User: The target is a sigma-70 family RNA polymerase sigma factor from Cytophagales, and the binder is a 66-residue minibinder.

Target sequence: MDLLNFKQSVLPSKNKLFRFAKRFMGSSADAEDIVQDVFMRLWDIRERLDTYNSVEALAMQITKNMCLGKLRSKKNYFSSIEDHGDHVVTMPSTLLPDKKFELQDTKKLIEKIIEQLPATQRIVLQLRDIEEYELSEIAEIIQRDEAYVRVNLCRARKKLRETLIQLNIHGSY

Starting binder: SKEEELARLGSELYELMIDKDASEDEIDEAGKKVAKLMRDNDIPLSQMPQHVIMAARYAAVVHLKL

Backbone model:
């Protein structure tokens, strides 16, 4: 595969890979580095890319694995960060119930809730609800069956709903 | 009005969200209705009941990619 054909196969995915990486890494610079590393890895195996069902799914799988690898390194350094109590949303004082409820404040809260999801639930939610992959494509990306994807999507959405309901109740205290 | 319709659809979605027996499909369909209304209109949320705001925000995340 020559450089032109490689670019035509891979570059349409660039923005999706960047958004995914930025969501998990939190830094545009780190996300750019990950996307560059993904493209270099795809280039290294370019003669075998036609053996894959979807180069985009492979690219996203590699991106996901690189993000998880970097997060595991940080987790080992800060070992307890992602193991917060599973029902506890640490309420910033700016979310006290008698404040006027603004759409921007709700958005920040929802983003914090998503960041607190277990990694698999967060990945599946990102791929389905933000990147709009079909369940079969997500299953290929994460290397699990569609039932596993569906269960984790259901769990992610349920935790989001439960947290929002909990905040509505506490907003009246 | 569109504000009244959002309050009604948002309240319906919220009731499904708190219902232990509601299916994911029921919640999803109610969420799509809220999302469609929000996508097609510029409805201020600051004047809505808090439960409608929370339901609308959930629908926006899941169906509007916001």
């Amino acid at each position: 595969m020559d450089l032109l054909n490689f670019k035509q196969s891979v570059l349409p995915s660039k923005n999706k890979l960047f958004r995914f990486a930025k969501r998990f890494m939190g830094s545009s610079a780190d996300a750019e580095d990950i996307v560059q590393d993904v493209f270099m890895r795809l280039w290294d195996i370019r003669e075998r890319l036609d053996t894959y069902n979807s180069v985009e799914a492979l690219a996203m799988q590699i991106t996901k694995n690189m993000c998880l690898g970097k997060l595991r390194s940080k987790k080992n350094y800060f070992s307890s960060i992602e193991d917060h109590g599973d029902h506890v949303v640490t309420m910033p004082s700016t979310l006290l119930p008698d404040k006027k409820f603004e759409l921007q404040d709700t958005k920040k809260l929802i983003e914090k809730i998503i960041e607190q999801l277990p990694a698999t639930q967060r990945i599946v939610l990102q791929l389905r609800d933000i990147e709009e992959y079909e369940l079969s494509e997500i299953a290929e990306i994460i290397q699990r069956d569609e039932a596993y994807v569906r269960v984790n999507l259901c769990r992610a959405r349920k935790k989001l709903r439960e947290t929002l309901i909990q905040l509505n109740i506490h907003g009246s205290y | 009005s569109k504000e009244e319709e959002l309050a009604r659809l948002g309240s319906e979605l919220y009731e499904l969200m708190i219902d232990k027996d509601a299916s994911e499909d029921e919640i999803d369909e109610a969420g799509k209705k809220v999302a469609k209304l929000m996508r097609d209109n510029d409805i201020p949320l600051s004047q809505m009941p808090q439960h409608v705001i929370m339901a609308a925000r959930y629908a926006a995340v899941v169906h509007l990619k916001l």

How does this design sit on the target?

Reply: All structures and effects here come from a prediction model, not measurement, and may not reflect real binding.

The binder's three helices meet a largely helical site. From helix 1, Tyr14 hydrogen-bonds to target Asn168, while Met17 and Ile18 touch target Ile165. From helix 2, Glu24 and Asp28 form salt bridges with target Arg161 and Arg157, respectively. Helix 3 runs along target Phe101, Thr106, Ile110, Leu160, Arg161, Leu164 and Asn168.

Each variant is compared with its parent, the best design so far.

User: What does Tyr58Asp do in the binder's helix 3?

Reply: It is predicted to destabilize the complex severely. Tyr58 packs against target Leu160, Arg161 and Leu164 and hydrogen-bonds to Arg161. With aspartate, the model cannot place the binder reliably. A short, charged side chain is probably a poor substitute for a ring covering leucines.

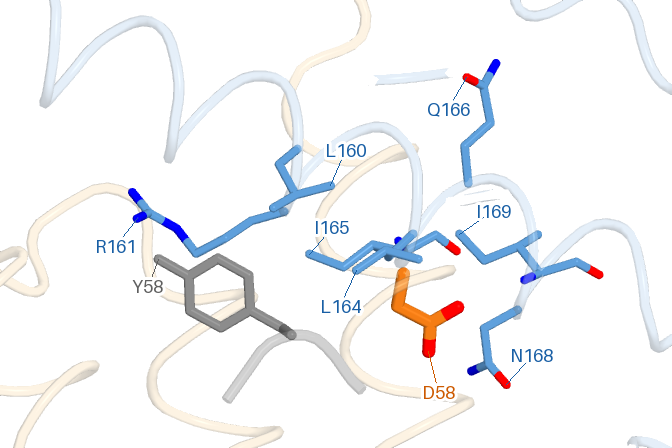
Tyr58Asp overlaid on the parent's pose, with the old side chain gray, the new one orange, and target residues, including Leu160, Arg161 and Leu164, blue. Here and below, any dashes link polar atoms that lie close in one sampled model; the discussion ignores those that don't recur across predictions.

User: And Glu24Gln, in helix 2?

Reply: The modelled interface deteriorates sharply. Glu24 rests on target Cys154 and pairs with Arg161, whereas the variant has no dependable pose. Glutamine is similar in size but neutral, which suggests that the charge matters.

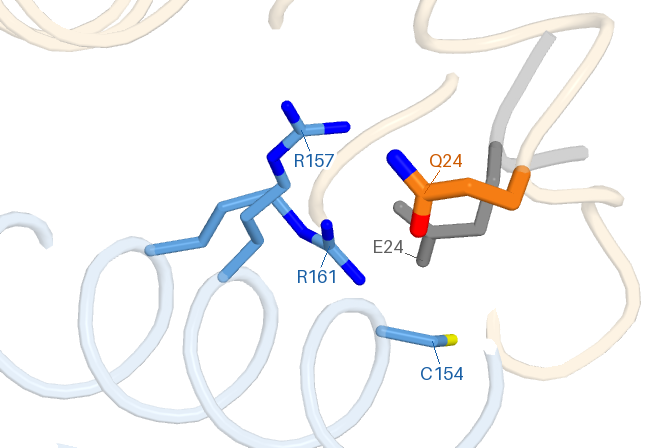
Glu24Gln with target Cys154, Arg157 and Arg161.

User: What about Tyr14Gln, in helix 1?

Reply: The prediction is essentially unchanged. Tyrosine's hydrogen bond to target Asn168 disappears and glutamine finds no lasting contact, so that bond seems dispensable. The parent keeps Tyr14.

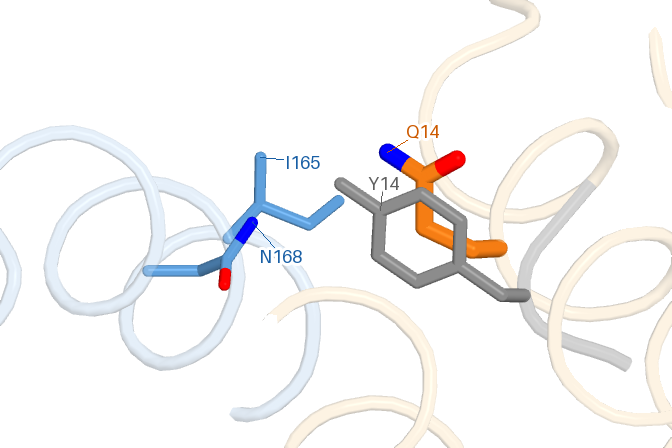
Tyr14Gln with target Ile165 and Asn168.

User: How does Gln50Tyr fare in helix 3?

Reply: It is predicted to destabilize the complex. Tyrosine retains glutamine's packing on target Asn168 and adds Gly171, but binder Asp28 loses its salt bridge to target Arg157. Accommodating the ring may disturb the fit elsewhere.

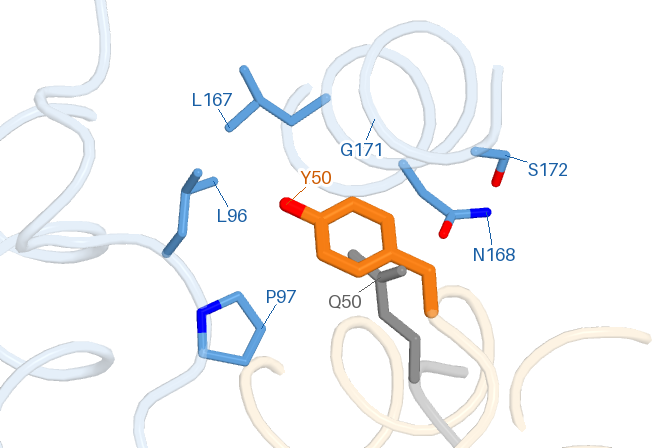
Gln50Tyr with target residues including Leu167, Asn168 and Gly171.

User: What happens with Ile18Lys, in helix 1?

Reply: The modelled interface improves, and this variant becomes the parent. Lysine packs on target Ile165 as isoleucine does. Binder Tyr14 now also reaches Ile165, and binder Arg57 reaches target Leu109. Lysine's flexible carbon chain may preserve the nonpolar contact while letting the helices settle, with its charge free to face water.

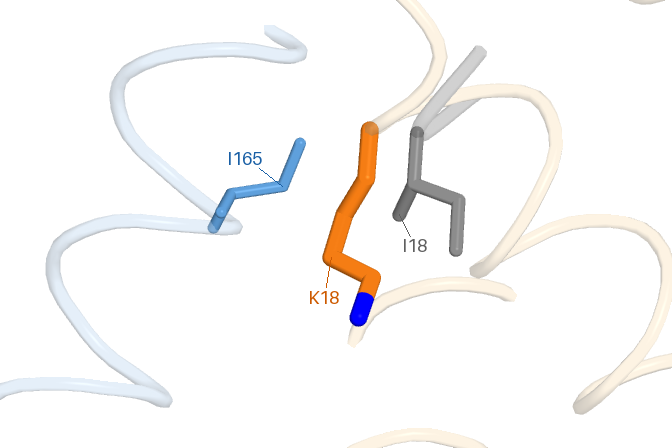
Ile18Lys with target Ile165.

User: And Lys65Gly, in the binder's terminal loop?

Reply: This is predicted to stabilize the complex and is carried forward. Lys65 lies against target Glu132, while glycine only grazes Asp129 and Ile130. The contacts do not explain the gain, though a smaller, more flexible residue might ease the tail's fit.

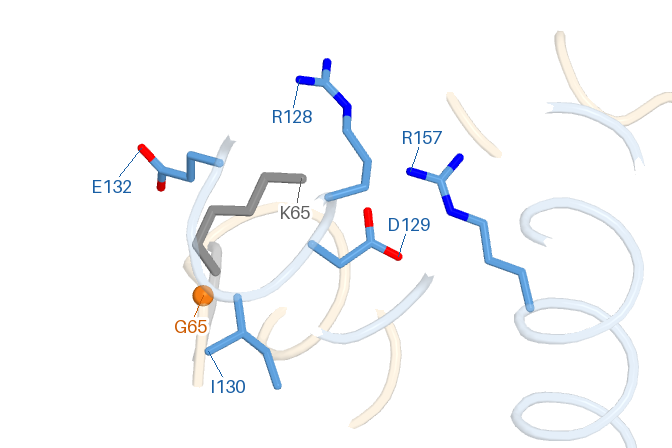
Lys65Gly with target residues including Asp129, Ile130 and Glu132.

User: What does Glu3Pro do?

Reply: It makes no appreciable difference and is not retained. Neither residue has a persistent target contact. Proline often disrupts helices, but is probably tolerated this near the start of helix 1.

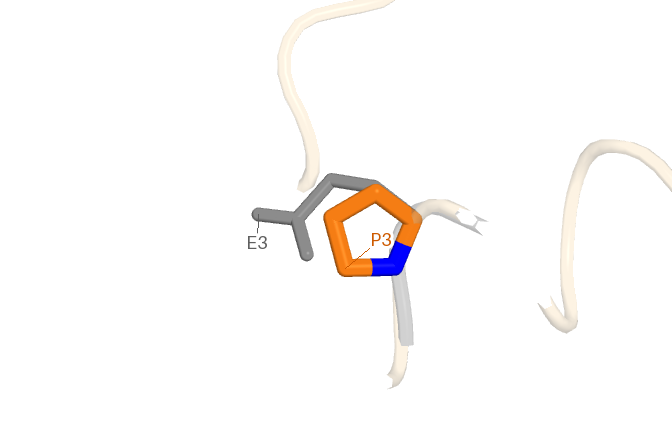
Glu3Pro, with no target residue near enough to show.

User: And Arg39Lys, in helix 2?

Reply: The modelled interface holds level, so Arg39 stays. The mutation preserves the positive charge, and neither side chain steadily touches the target. Binder Ile53 picks up packing on target Phe101, without an overall benefit.

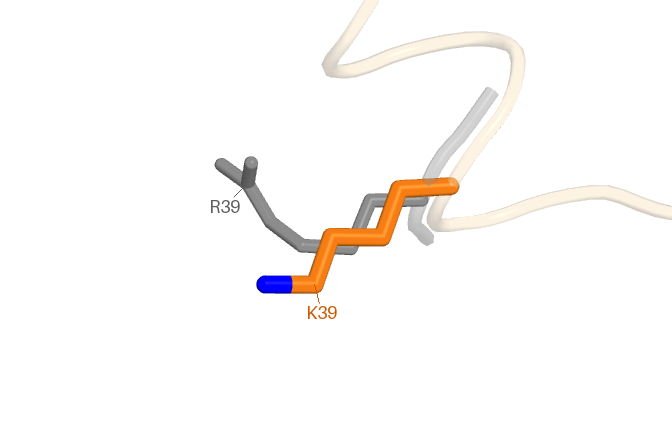
Arg39Lys, with no target residue within drawing range.

User: What about Gln50Glu?

Reply: Predicted stability stays about the same. Glutamine's packing on target Asn168 gives way to glancing contacts with Asn168 and Ser172. This position seems to accept a similarly sized polar residue more readily than a ring. Gln50 remains.

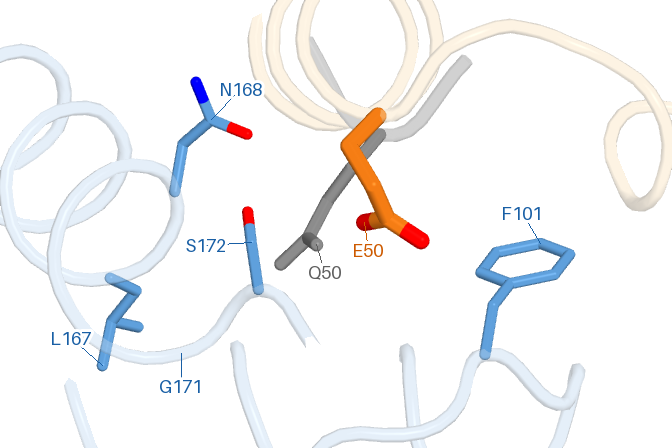
Gln50Glu with target residues including Asn168 and Ser172.

User: How does Tyr58Ile fare?

Reply: The modelled interface deteriorates badly. Tyrosine's contacts with target Leu160, Arg161 and Leu164 give way to an uncertain binding pose. Being hydrophobic is apparently not enough, since isoleucine lacks the ring's reach and flat face.

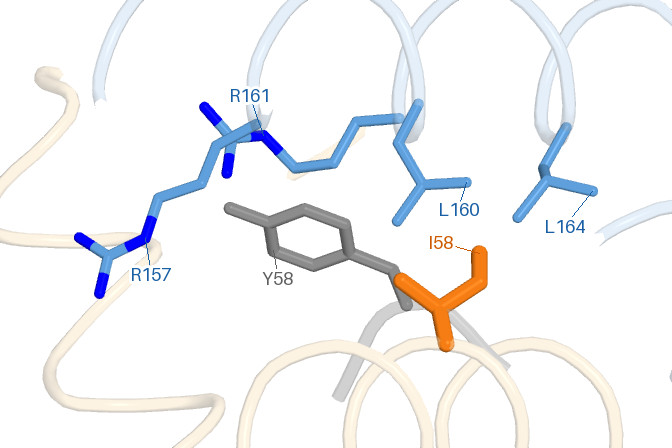
Tyr58Ile with target Arg157, Leu160, Arg161 and Leu164.

User: What does Met17Tyr do in helix 1?

Reply: It is predicted to destabilize the complex greatly. In this parent, Met17 packs on target Arg161. Tyrosine touches both Arg161 and Ile165, but binder Gln50 loses contact with target Asn168. A rigid ring may fit poorly where methionine can bend.

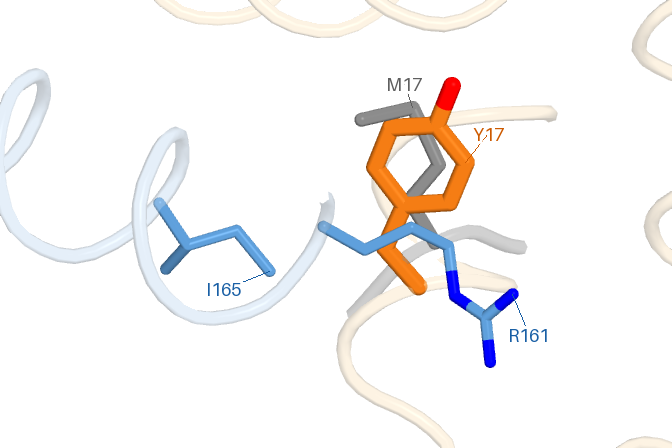
Met17Tyr with target Arg161 and Ile165.

User: And Lys18Trp, next door?

Reply: The modelled interface deteriorates steeply. Tryptophan extends lysine's contact with target Ile165 to Ile169, but the binder shifts and its Arg57 leaves target Leu109. The bulky ring plausibly gains its local contact by displacing the rest of the binder.

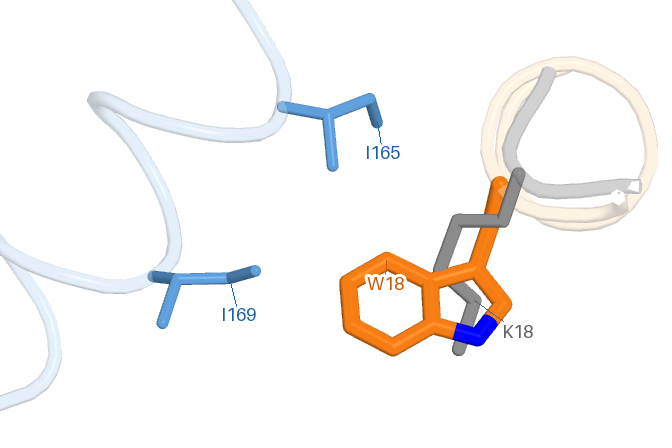
Lys18Trp with target Ile165 and Ile169.

User: What happens with Glu24Pro?

Reply: The complex is predicted to be destabilized. Proline cannot form glutamate's salt bridge with target Arg161 and only brushes Cys154. Losing the charge is again a likely cause, though the contacts do not explain why proline costs less than glutamine.

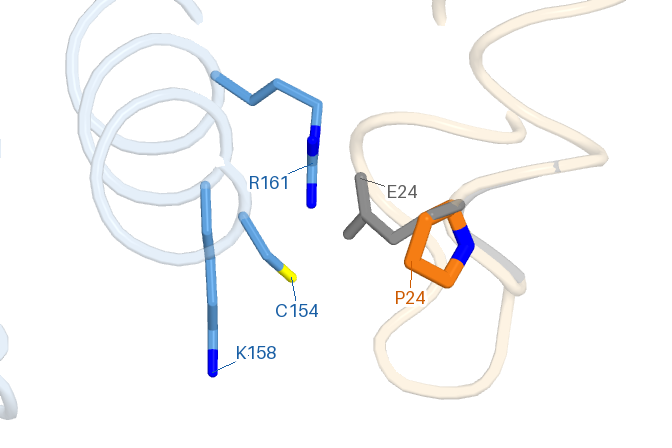
Glu24Pro with target Cys154, Lys158 and Arg161.

User: What about Arg57Ile, in helix 3?

Reply: It is predicted to stabilize the complex and becomes the parent. Arginine hydrogen-bonds to target Thr106 and packs on Thr106 and Leu109. Isoleucine gives up that bond and Leu109, keeps the Thr106 packing, and reaches Ile110 and Leu164.

Binder Met17 also gains target Leu164, and binder Gln50 now hydrogen-bonds to target Asn168, including its backbone. A compact hydrophobic residue probably suits this mostly nonpolar patch better than a long, charged one.

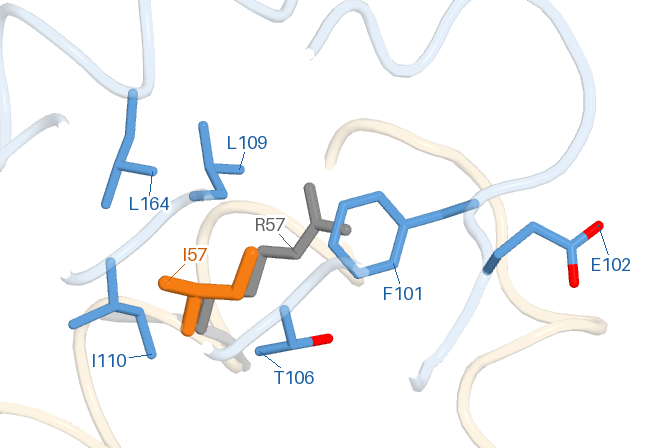
Arg57Ile with target residues including Thr106, Leu109, Ile110 and Leu164.

User: What does Glu24Arg do?

Reply: The modelled interface deteriorates heavily. Arginine still touches target Cys154, but replaces the salt bridge to Arg161 with a like charge that probably repels it. Binder Met17 gains target Ile165, while binder Tyr58 loses the contact it has with target Arg157 in this parent.

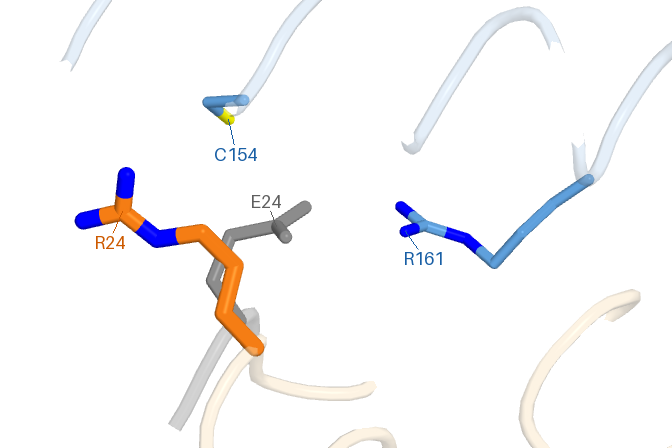
Glu24Arg with target Cys154 and Arg161.

User: How does Tyr58Asp fare on the current parent?

Reply: Once more, it is predicted to destabilize the complex severely. Tyrosine here packs on target Arg157, Leu160, Arg161 and Leu164 and hydrogen-bonds to Arg161. Aspartate retains only Leu164. Despite the nearby arginines, a negative charge does not appear to compensate for the ring.

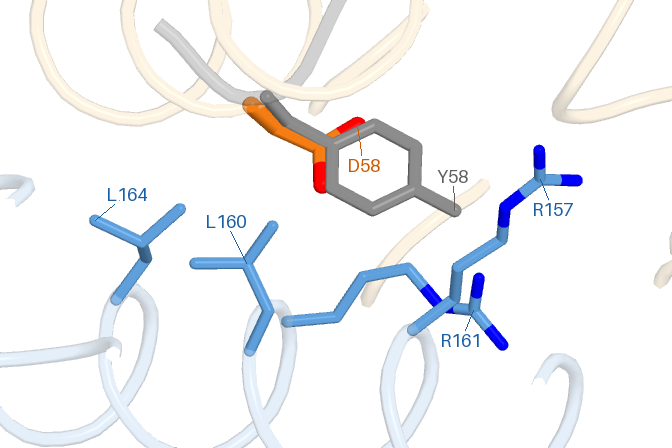
Tyr58Asp with target Arg157, Leu160, Arg161 and Leu164.

User: And Tyr58Ala?

Reply: A large deterioration of the modelled interface follows, and no trustworthy pose emerges. Alanine suits a helix, but its methyl group is presumably too small to fill the space tyrosine occupies among the target's leucines and arginines.

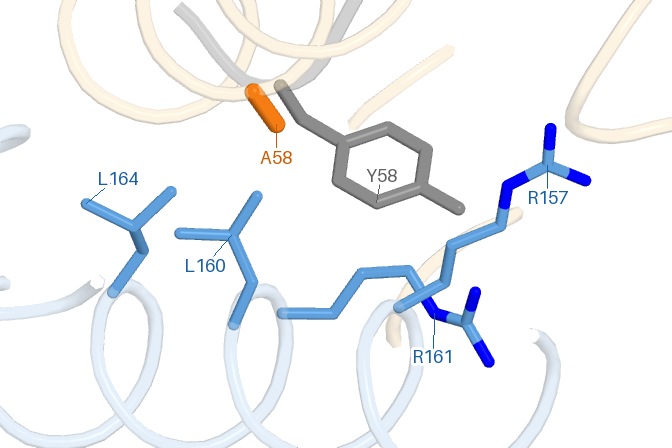
Tyr58Ala with target Arg157, Leu160, Arg161 and Leu164.

User: What about Leu66Val, at the binder's C-terminus?

Reply: Little changes in the prediction, and Leu66 stays. Leucine skims target Ile110 and Ile130, while valine skims Arg23 and Ile110. Neither packs firmly, which may explain the indifference.

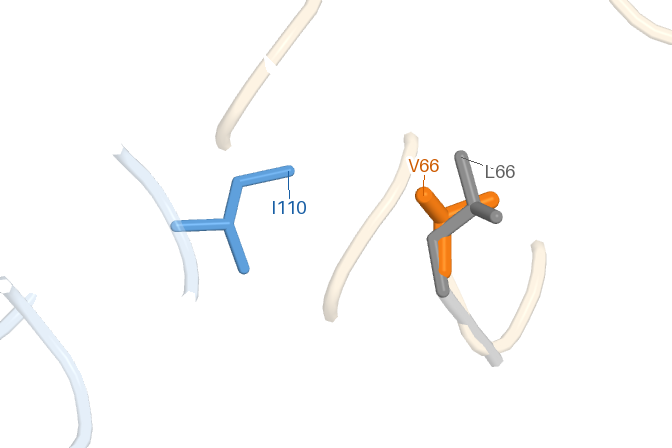
Leu66Val with target Ile110.

User: What does Tyr58Phe do?

Reply: The modelled interface is about as good as the parent's, which keeps Tyr58. Phenylalanine still packs on target Leu160 and Arg161, although it lacks the hydrogen bond and the contacts with Arg157 and Leu164. Set beside aspartate, isoleucine and alanine, this suggests that the aromatic ring matters much more than the hydroxyl.

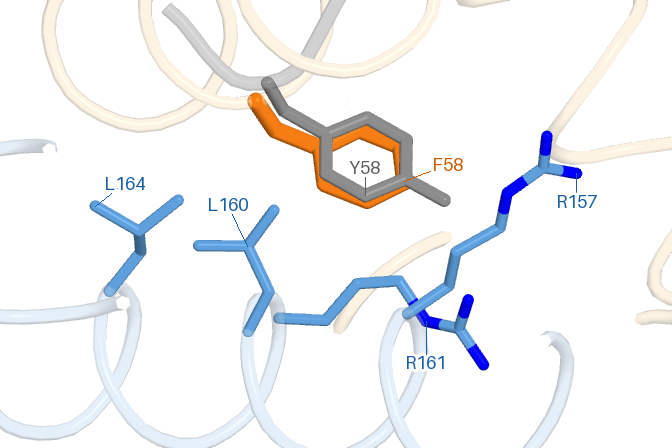
Tyr58Phe with target Arg157, Leu160, Arg161 and Leu164.

User: Which design is best overall?

Reply: The one combining Ile18Lys, Lys65Gly and Arg57Ile. Its modelled interface is greatly improved over the start and is predicted with confidence.

Final binder: SKEEELARLGSELYELMKDKDASEDEIDEAGKKVAKLMRDNDIPLSQMPQHVIMAAIYAAVVHLGL

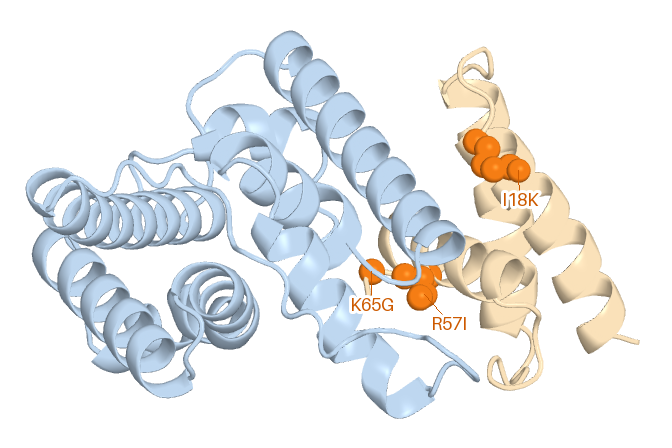
The whole final complex, with the target pale blue, the binder pale orange, and side chains that differ from the start as orange spheres.

User: What does this target want from a binder?

Reply: The predictions favor an aromatic ring at binder position 58, either tyrosine or phenylalanine, lying against target Leu160 and Arg161. They also favor glutamate at 24, paired with that same arginine.

Around these anchors, they prefer compact, hydrophobic isoleucine at 57 against target Thr106, Ile110 and Leu164, flexible methionine at 17 and lysine at 18, and a medium-sized polar residue at 50 near target Asn168. Glycine is favored over lysine at 65, for reasons that remain unclear. Binder Met54 and Val61 add nonpolar packing but are untested, while positions 3, 14, 39 and 66 tolerate the mutations tried.

The changes to avoid are removing the ring at 58, neutralizing or reversing the charge at 24, and placing bulky aromatics at 17, 18 or 50, where an added local contact comes with a loss elsewhere and weaker predicted binding.